A lysine sits on a short loop between two strands of the target, a DUF1508 domain-containing protein from Bacillales. The starting antibody Fv surrounds it with aromatic rings and aspartates, and reaches onto the strands on either side. All structures and changes in binding described here come from computation, not measurement.

Target: MEGNIQVNGKHYQCECTYDGDSQYNVQVRNGKNVVANYKISAGSEGEVLESAQAHFAADVELGNVKG

Starting Fv: VH: EVQLVESGGGLVQPGGSLRLSCAASGFTLDNVWINWVRQAPGKGLEWVGEIRFLRGIVTTHYAESVKGRFTISRDDSKNSLYLQMNSLKTEDTAVYYCARVPIKYQGEYLYDPDDAPWGQGTTVTVSS VL: DIVMTQTPLSLSVTPGQPASISCKSSQSLVDTDGDNDLNWVLQKPGQSPQRLIYEVSNRASGVPDRFSGSGSGTDFTLKISRVEAEDVGVYYCMQDFFYLTFGQGTKLEIK

Computed backbone of the complex, before any changes:
């Protein structure tokens, strides 16, 4: 499943892969560059995207990734 | 030496199926981005689809013209990829290449962009 | 989809003369690192495509220094300072920013 998120006016693609047991692997990318990778527990793909948005925005704000 | 070798091309009737192979040597299929590209007779290059392996995650994407009919998979024991082609049409007639493309993680290339080979190609002909 | 537009689609060049090929993308190819994800690929007659230039201006191993690339954002150029007989073939620009897409190709011939 793919979705889009936006942080600080920049657009990123989220590639979500179901890993069983309500777990998702999420890769946040801009072009060929995967900027972050998360493991997220969620009940649905929409919930996964919201959680990924929150995690990535926090990482960018804290300087843990370059957004 | 980093290499890709395609095989499995042939003549098939419309509606038929064919499986192409892309054998990798000089690198493993961990943290790589491999693409299938085709070239119809006398035409330019057309992207068919991709498979990406990154940090234990496998993702695939396909061109709209082949989505639902073509599937890319891997066999780690043979260090190879496959392009399964179903419901073939005459417009699928082409030389099929696999190509390694550079991938970045957190701003860094996971392998040298100069080590992004194309295979030699394998020919698929779809006709009655 | 990112559309790549090449001009010209055909060149006929006297040996020893320069050649120039333009490539334009429908959107910026600049990634988050500031790199431009634009490549040039050469397909010689009867052969598979081969790497020529990556990230705008970096020559692949074995590519002569008479080949050079330039540009940024959406506008890119491949130049051959002195065309040789072995340079004949079809040149494609290719973006690898988001999926892969190719220009239409530029056929280079010796006149």
């Amino acid at each position: 499943m793919e979705g889009n998120i936006q942080v600080n006016g920049k657009h990123y693609q989220c590639e979500c892969t179901y890993d069983g047991d309500s777990q998702y692997n999420v890769q946040v990318r801009n072009g060929k560059n995967v900027v972050a990778n998360y493991k997220i527990s969620a009940g649905s793909e929409g919930e996964v995207l919201e959680s990924a948005q929150a995690h990535f925005a926090a990482d960018v704000e804290l300087g843990n990734v370059k957004g | 030496e980093v290499q890709l070798v395609e095989s499995g091309g042939g003549l098939v009737q419309p509606g038929g199926s064919l499986r192409l192979s892309c054998a990798a040597s000089g690198f493993t299929l961990d943290n790589v981005w491999i693409n299938w590209v085709r070239q119809a007779p006398g035409k330019g290059l057309e992207w068919v689809g991709e498979i990406r392996f990154l940090r234990g995650i496998v993702t695939t994407h396909y061109a709209e013209s082949v989505k639902g009919r073509f599937t890319i998979s891997r066999d780690d024991s043979k260090n190879s990829l496959y392009l399964q082609m179903n419901s073939l049409k005459t417009e699928d007639t082409a030389v099929y290449y696999c190509a390694r493309v550079p991938i970045k993680y957190q701003g860094e290339y996971l392998y040298d962009p100069d080590d992004a080979p194309w295979g030699q190609g394998t020919t698929v002909t779809v006709s009655s | 989809d990112i559309v790549m537009t090449q001009t010209p689609l055909s060149l006929s060049v006297t040996p020893g003369q320069p050649a120039s090929i333009s490539c334009k993308s429908s959107q910026s190819l600049v990634d988050t690192d500031g790199d431009n994800d634009l490549n040039w690929v050469l397909q010689k007659p009867g052969q598979s495509p081969q790497r020529l230039i990556y990230e705008v201006s970096n020559r692949a191993s074995g590519v002569p220094d008479r080949f050079s690339g330039s540009g940024s954002g959406t506008d890119f150029t491949l130049k051959i300072s002195r065309v040789e007989a072995e340079d004949v073939g079809v040149y494609y620009c290719m973006q690898d920013f988001f999926y892969l897409t190719f220009g239409q190709g530029t056929k280079l011939e010796i006149k």

Numbering is sequential along each chain, which makes that lysine Lys32. Antibody residues are marked VH or VL, and unmarked residues are the target's. Each variant is built on, and compared with, the best design so far, called the incumbent.

## Variant 1: two tryptophans

Tryptophan goes in place of both VL Thr32, which touches Tyr12, Asn30 and Asn33, and VL Phe98, which rests against Gln13. Predicted affinity is far higher, and this variant becomes the incumbent.

VL Trp32 spreads across Asn30, Asn33, Val35, Lys66 and Gly67, while VL Trp98 covers Glu2, Gln13 and Arg29. The larger rings probably bury more surface, though their contributions cannot be separated.

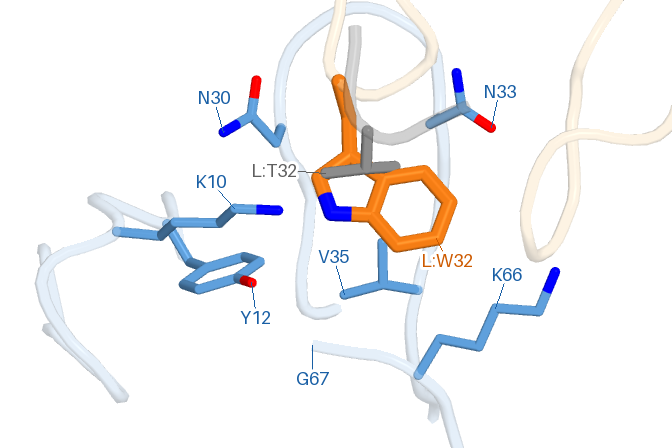
Tryptophan (orange) in place of VL Thr32 (gray), with target residues including Asn30, Val35 and Lys66 in blue. These views use one predicted model apiece and draw its polar contacts as dashes; the description keeps to bonds found in a majority of the models.

## Variant 2: three amides

Asparagine goes in place of VH Leu54 and VL Asp31, and glutamine in place of VL Asp96. The leucine lies against Val34, VL Asp31 hydrogen-bonds to the Lys32 backbone and Asn33, and VL Asp96 forms a salt bridge with Lys32.

The variant ranks far worse, and no reliable complex emerges. Removing two negative charges around the lysine is a plausible cause.

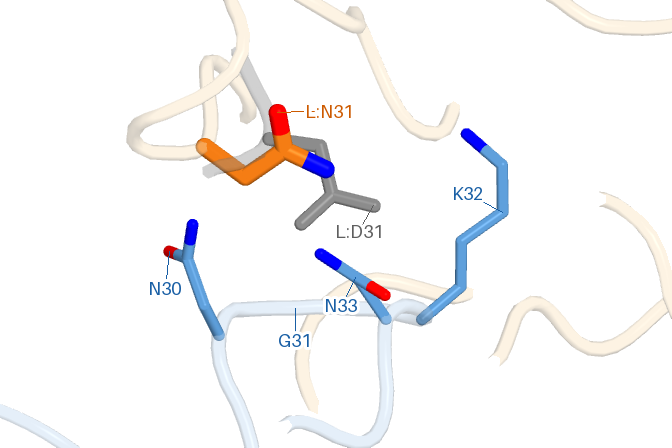
Asparagine in place of VL Asp31, near Lys32 and Asn33.

## Variant 3: leucine and threonine

Here leucine stands in place of VH Tyr105, which contacts Val34, and threonine in place of VL Trp32, which bridges Asn30 and the target's C-terminus. The pair is predicted to bind far worse.

Leucine still meets Val34, but threonine gives up Val35, Lys66 and Gly67. Shrinking both rings may leave too much surface uncovered.

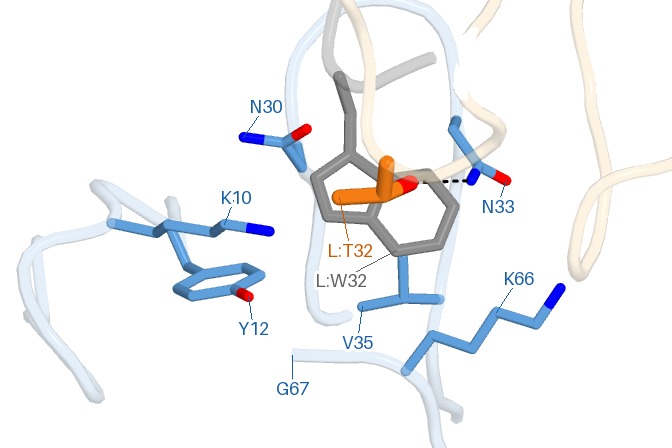
Threonine in place of VL Trp32, near Asn30, Asn33 and Val35.

## Variant 4: two aspartates

Aspartate goes in place of VH Pro102, which grazes Lys32, and VL Phe97, which lies on Gly31 and bonds through its backbone to Arg29 and Lys32. This is computed to be highly unfavorable.

The binding geometry is uncertain. Although acids complement lysine, these may disturb the loops that hold it.

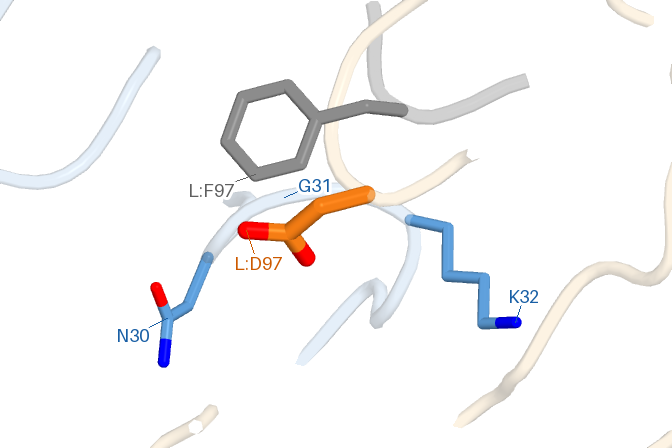
Aspartate in place of VL Phe97, near Gly31 and Lys32.

## Variant 5: isoleucine and glutamate

This variant has isoleucine in place of VH Gly107, whose backbone bonds to Asn33, and glutamate in place of VL Trp98, which covers Glu2, Gln13 and Arg29. Predicted affinity is far lower, with no dependable structure to inspect.

Isoleucine could crowd a tight turn, and glutamate could be repelled by Glu2.

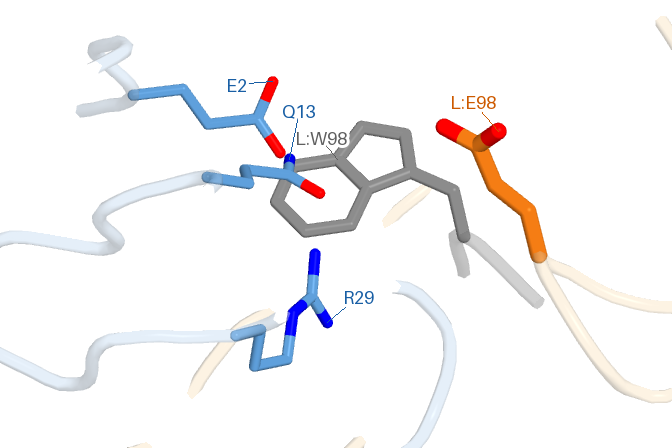
Glutamate in place of VL Trp98, near Glu2, Gln13 and Arg29.

## Variant 6: across two VH loops

The replacements are tryptophan in place of VH Arg52, glycine in place of VH Pro102 and tyrosine in place of VH Gln106. The arginine pairs with Glu15 and bonds to Gln27, but sits beside the like-charged Arg29. The proline brushes Lys32, and the glutamine bonds to the backbones of Val34, Val35 and Lys66.

The combination ranks worse. Tryptophan removes both the charge clash and the salt bridge, while tyrosine trades the Val35 and Lys66 bonds for one to Asn37. Those losses may outweigh the relief.

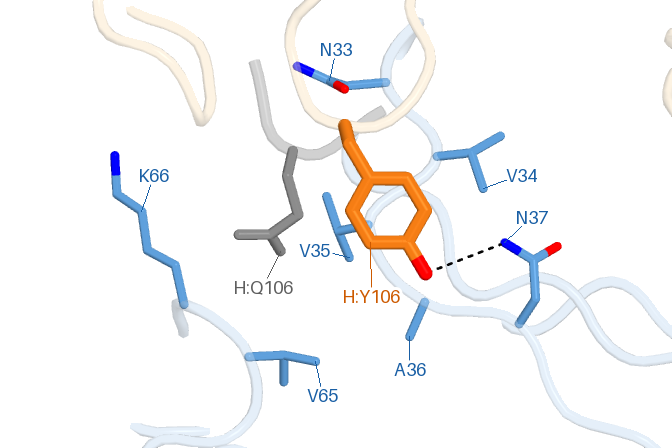
Tyrosine in place of VH Gln106, near Val35, Asn37 and Lys66.

## Variant 7: lysine and threonine

Lysine goes in place of VH Arg52, the partner of Glu15, and threonine in place of VL Phe97, the ring over Gly31. Together they are predicted to impair binding severely.

Lysine stays near Arg29 without the salt bridge, and threonine keeps the backbone bond to Lys32 but leaves Gly31. Repulsion apparently persists while useful contacts go.

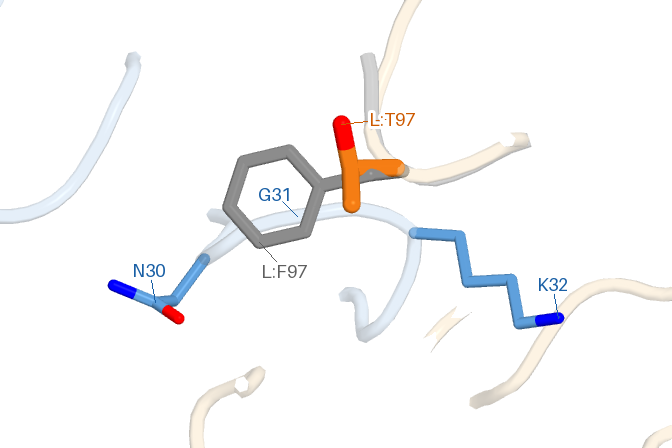
Threonine in place of VL Phe97, near Gly31 and Lys32.

## Variant 8: leucine and asparagine

Next come leucine in place of VH Gln106, whose side chain bonds to Val35 and Lys66, and asparagine in place of VL Asp37, which flanks Lys32. Predicted affinity is lower.

Asparagine adds a hydrogen bond to Lys32, and leucine keeps the backbone pairing with Val34. A hydrocarbon cannot make glutamine's side-chain bonds, however, which may explain the drop.

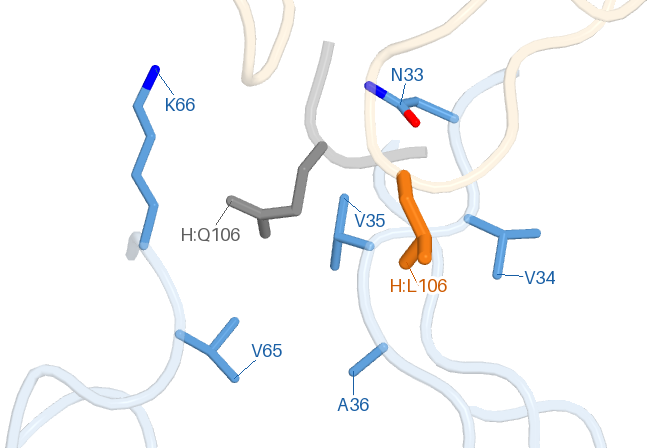
Leucine in place of VH Gln106, near Val34, Val35 and Lys66.

## Variant 9: acids for rings

Aspartate goes in place of VH Tyr105, on Val34, and VL Trp32, whose footprint includes Val35 and Lys66. The result is predicted to bind worse.

VL Asp32 finds a salt bridge to Lys10 and a hydrogen bond to Asn30, but VH Asp105 hardly reaches Val34. The polar gains probably fail to repay the lost packing on the valines.

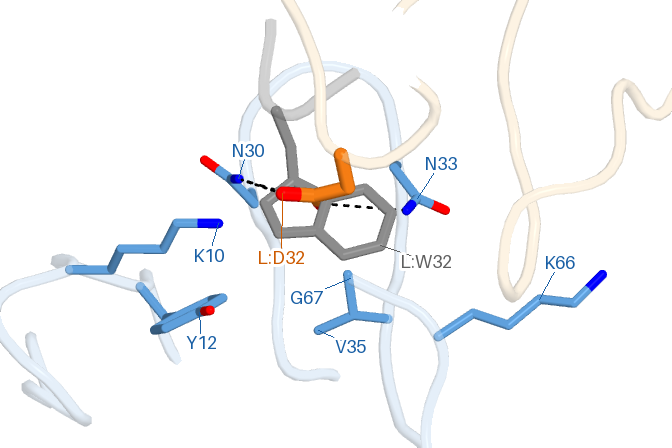
Aspartate in place of VL Trp32, near Lys10, Asn30 and Gly67.

## Variant 10: two smaller VL residues

This design carries threonine in place of VL Trp32, which reaches Val35 and Lys66, and glycine in place of VL Tyr99, which hydrogen-bonds to Glu2 and Glu15. It ranks far worse.

Threonine bonds to Asn30, Asn33 and Gly67, but glycine makes no lasting contact. Losing both rings likely costs packing, and glycine may loosen its loop.

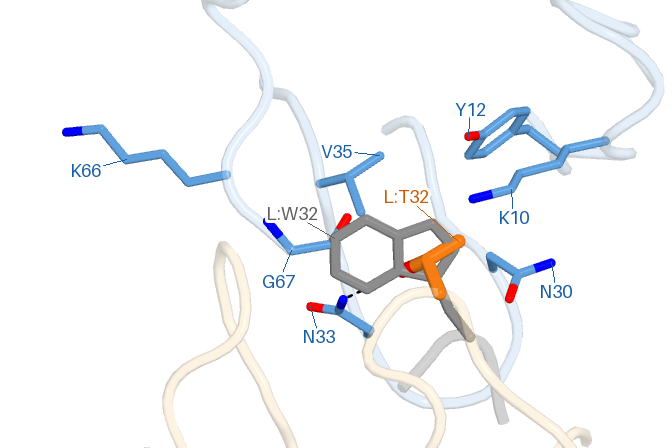
Threonine in place of VL Trp32, near Tyr12, Asn30 and Asn33.

## Variant 11: glycine, aspartate and serine

Glycine goes in place of VH Gln106, aspartate in place of VL Trp32 and serine in place of VL Asp37. The first two old residues touch Val35 and Lys66, and the third touches Lys32. The set is computed to be strongly unfavorable.

Glycine retains backbone bonding, aspartate holds only Asn30, and serine skims Lys32. Uncovering Val35 and Lys66 from both chains may be especially costly.

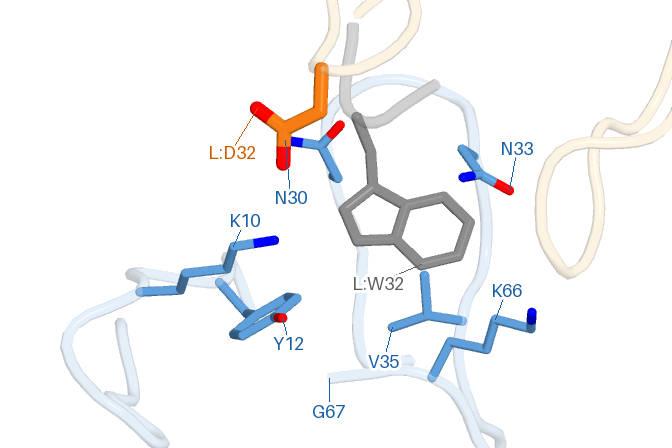
Aspartate in place of VL Trp32, near Asn30, Val35 and Lys66.

## Variant 12: arginine, serine and asparagine

Here arginine is in place of VH Tyr105, serine in place of VL Asp31 and asparagine in place of VL Tyr99. The old residues contact Val34, the lysine's loop, and Glu2 and Glu15, respectively. Predicted affinity is far lower.

The Fv has no trustworthy placement, perhaps because three contact areas change at once.

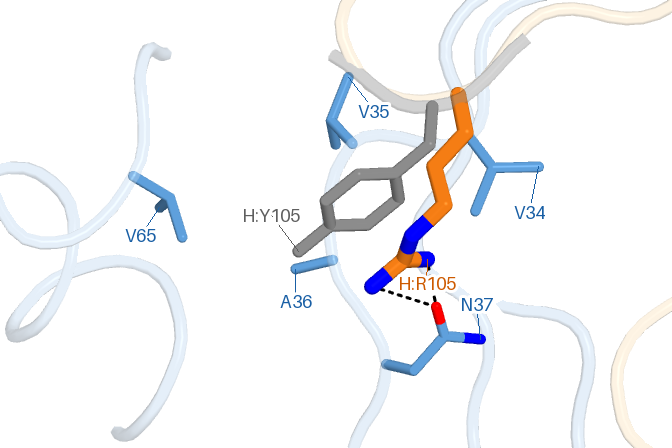
Arginine in place of VH Tyr105, near Val34, Val35 and Ala36.

## Variant 13: CDR-H2 and CDR-L1

Leucine goes in place of VH Arg52, which contacts Glu15, Gln27 and Arg29, and threonine in place of VL Trp32, which extends to Lys66 and Gly67. The pair is predicted to improve binding, and both replacements enter the incumbent.

Leucine settles against Gln27, while threonine touches just Asn30 and Asn33. Escaping repulsion from Arg29 with a compact, neutral side chain may be worth more than the Glu15 salt bridge, though neither replacement is tested alone.

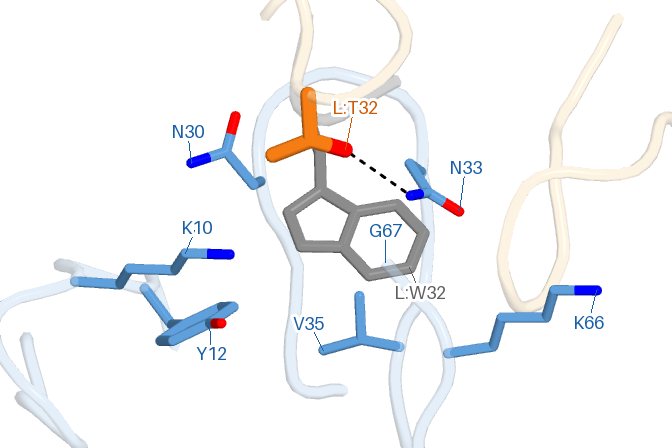
Threonine in place of VL Trp32, near Asn30 and Asn33.

## Variant 14: branched side chains

This variant puts isoleucine in place of VH Thr59, which sits against Glu15, Thr17, Asn25 and Gln27, and valine in place of VH Tyr109, which flanks and hydrogen-bonds to Lys32. It ranks worse.

Isoleucine keeps a similar footprint, exchanging Thr17 for Val26, but valine loses touch with the target. A looser hold on Lys32 seems the likelier cause.

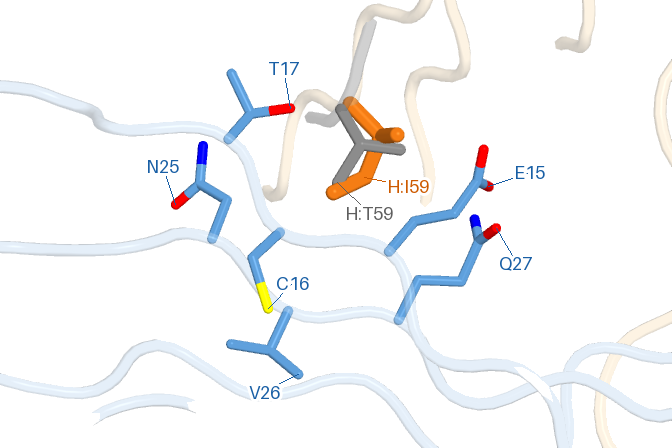
Isoleucine in place of VH Thr59, near Glu15, Asn25 and Gln27.

## Variant 15: proline and arginine

Proline goes in place of VH Arg55, which only brushes Asn37, and arginine in place of VH Tyr105, the neighbor of Val34. The design is predicted to bind far worse and has no well-defined complex.

Proline might distort CDR-H2, and arginine's charge may suit the valine poorly.

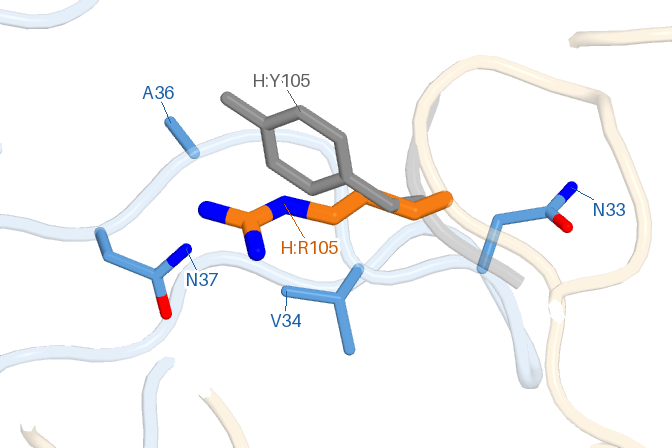
Arginine in place of VH Tyr105, near Val34 and Ala36.

## Variant 16: around the lysine

The replacements are glutamate in place of VL Asp31, arginine in place of VL Asp37 and isoleucine in place of VL Phe97. In the incumbent, VL Asp31 grazes Asn30 and Lys32, VL Asp37 abuts Lys32, and the ring covers Gly31.

The change is computed to be very unfavorable. Without a reliable structure the cause is uncertain, but arginine could well repel Lys32.

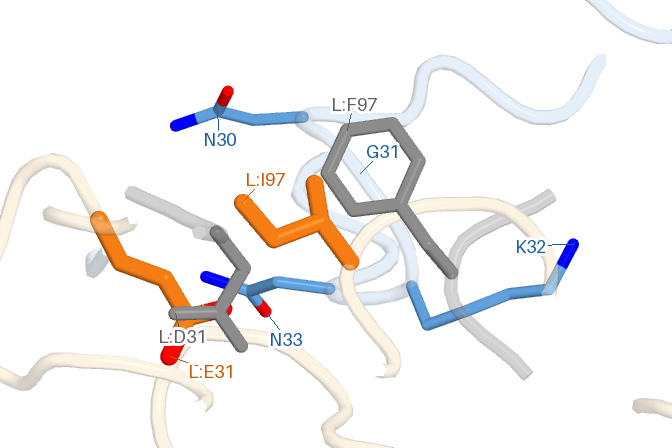
Isoleucine in place of VL Phe97 and glutamate in place of VL Asp31, near Gly31, Lys32 and Asn33.

## Variant 17: phenylalanine, alanine and aspartate

Phenylalanine goes in place of VH Tyr105, alanine in place of VH Pro113 and aspartate in place of VL Thr32. The tyrosine touches Val34, the proline has no regular target contact, and the threonine meets Asn30 and Asn33. Predicted affinity is higher, so all three carry forward.

Phenylalanine stays on Val34, alanine remains out of contact, and aspartate adds a backbone bond to Asn30 and packing against Asn33. VH Gln106 loses some bonds, however, so the contacts do not clearly explain the gain.

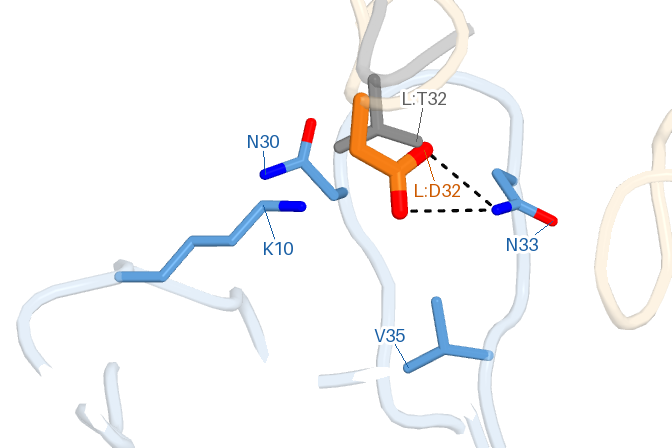
Aspartate in place of VL Thr32, near Asn30 and Asn33.

## Variant 18: two VL aromatics

Tryptophan goes in place of VL Asp32, which bonds to Asn30 and Asn33, and phenylalanine in place of VL Tyr99, which now scarcely reaches Glu2. The variant ranks better and becomes the incumbent.

Tryptophan again covers Val35, Lys66 and Gly67 while its backbone pairs with Asn30, and phenylalanine rests against Glu2. VH Phe105 also reaches Val35. Broader burial is the likely benefit, though the credit cannot be divided.

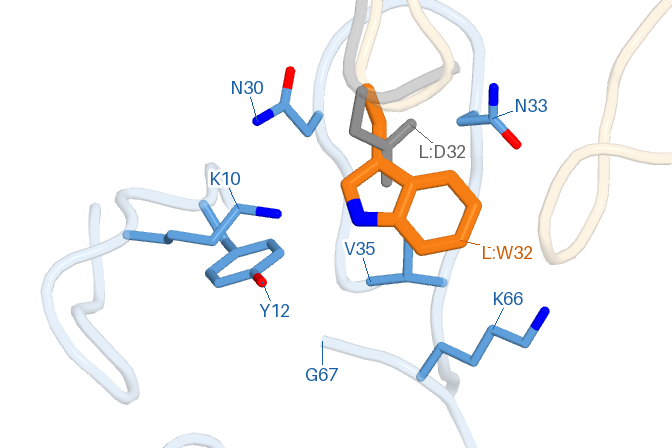
Tryptophan in place of VL Asp32, near Asn30, Val35, Lys66 and Gly67.

## What this target wants

Variant 18 is the best overall and is predicted to bind far better than the start. It differs by VH Leu52, VH Phe105, VH Ala113, VL Trp32, VL Trp98 and VL Phe99.

Final Fv: VH: EVQLVESGGGLVQPGGSLRLSCAASGFTLDNVWINWVRQAPGKGLEWVGEILFLRGIVTTHYAESVKGRFTISRDDSKNSLYLQMNSLKTEDTAVYYCARVPIKFQGEYLYDADDAPWGQGTTVTVSS VL: DIVMTQTPLSLSVTPGQPASISCKSSQSLVDWDGDNDLNWVLQKPGQSPQRLIYEVSNRASGVPDRFSGSGSGTDFTLKISRVEAEDVGVYYCMQDFWFLTFGQGTKLEIK

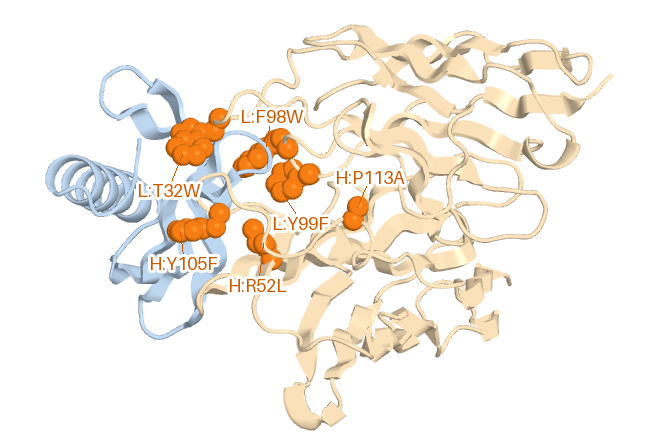
The final complex, with the target in pale blue, the Fv in pale orange and side chains that differ from the start as orange spheres.

Because replacements always come in groups, preferences at single positions are inferences. The predictions favor an acidic, aromatic socket for Lys32 and its loop: aspartates at VL 31, 37 and 96, tyrosine at VH 109, and phenylalanine at VL 97 over Gly31.

Along the adjoining strand, they favor backbone pairing between CDR-H3 and Val34, supported by an aromatic ring at VH 105, glutamine's hydrogen bonds at VH 106 and glycine at VH 107. Tryptophans at VL 32 and 98 cover the flanks, with another ring at VL 99 near Glu2. VL 32 has some latitude, since threonine and aspartate also appear in variants that rank better. Near Gln27 and Arg29, the favored residue at VH 52 is a neutral leucine.

The predictions discourage positive charge beside Lys32 or Arg29, charged side chains over Val34, and trading the CDR-L3 rings for small or polar residues. A salt bridge alone is a poor guide here: a variant can gain one and rank worse, or give one up and rank better.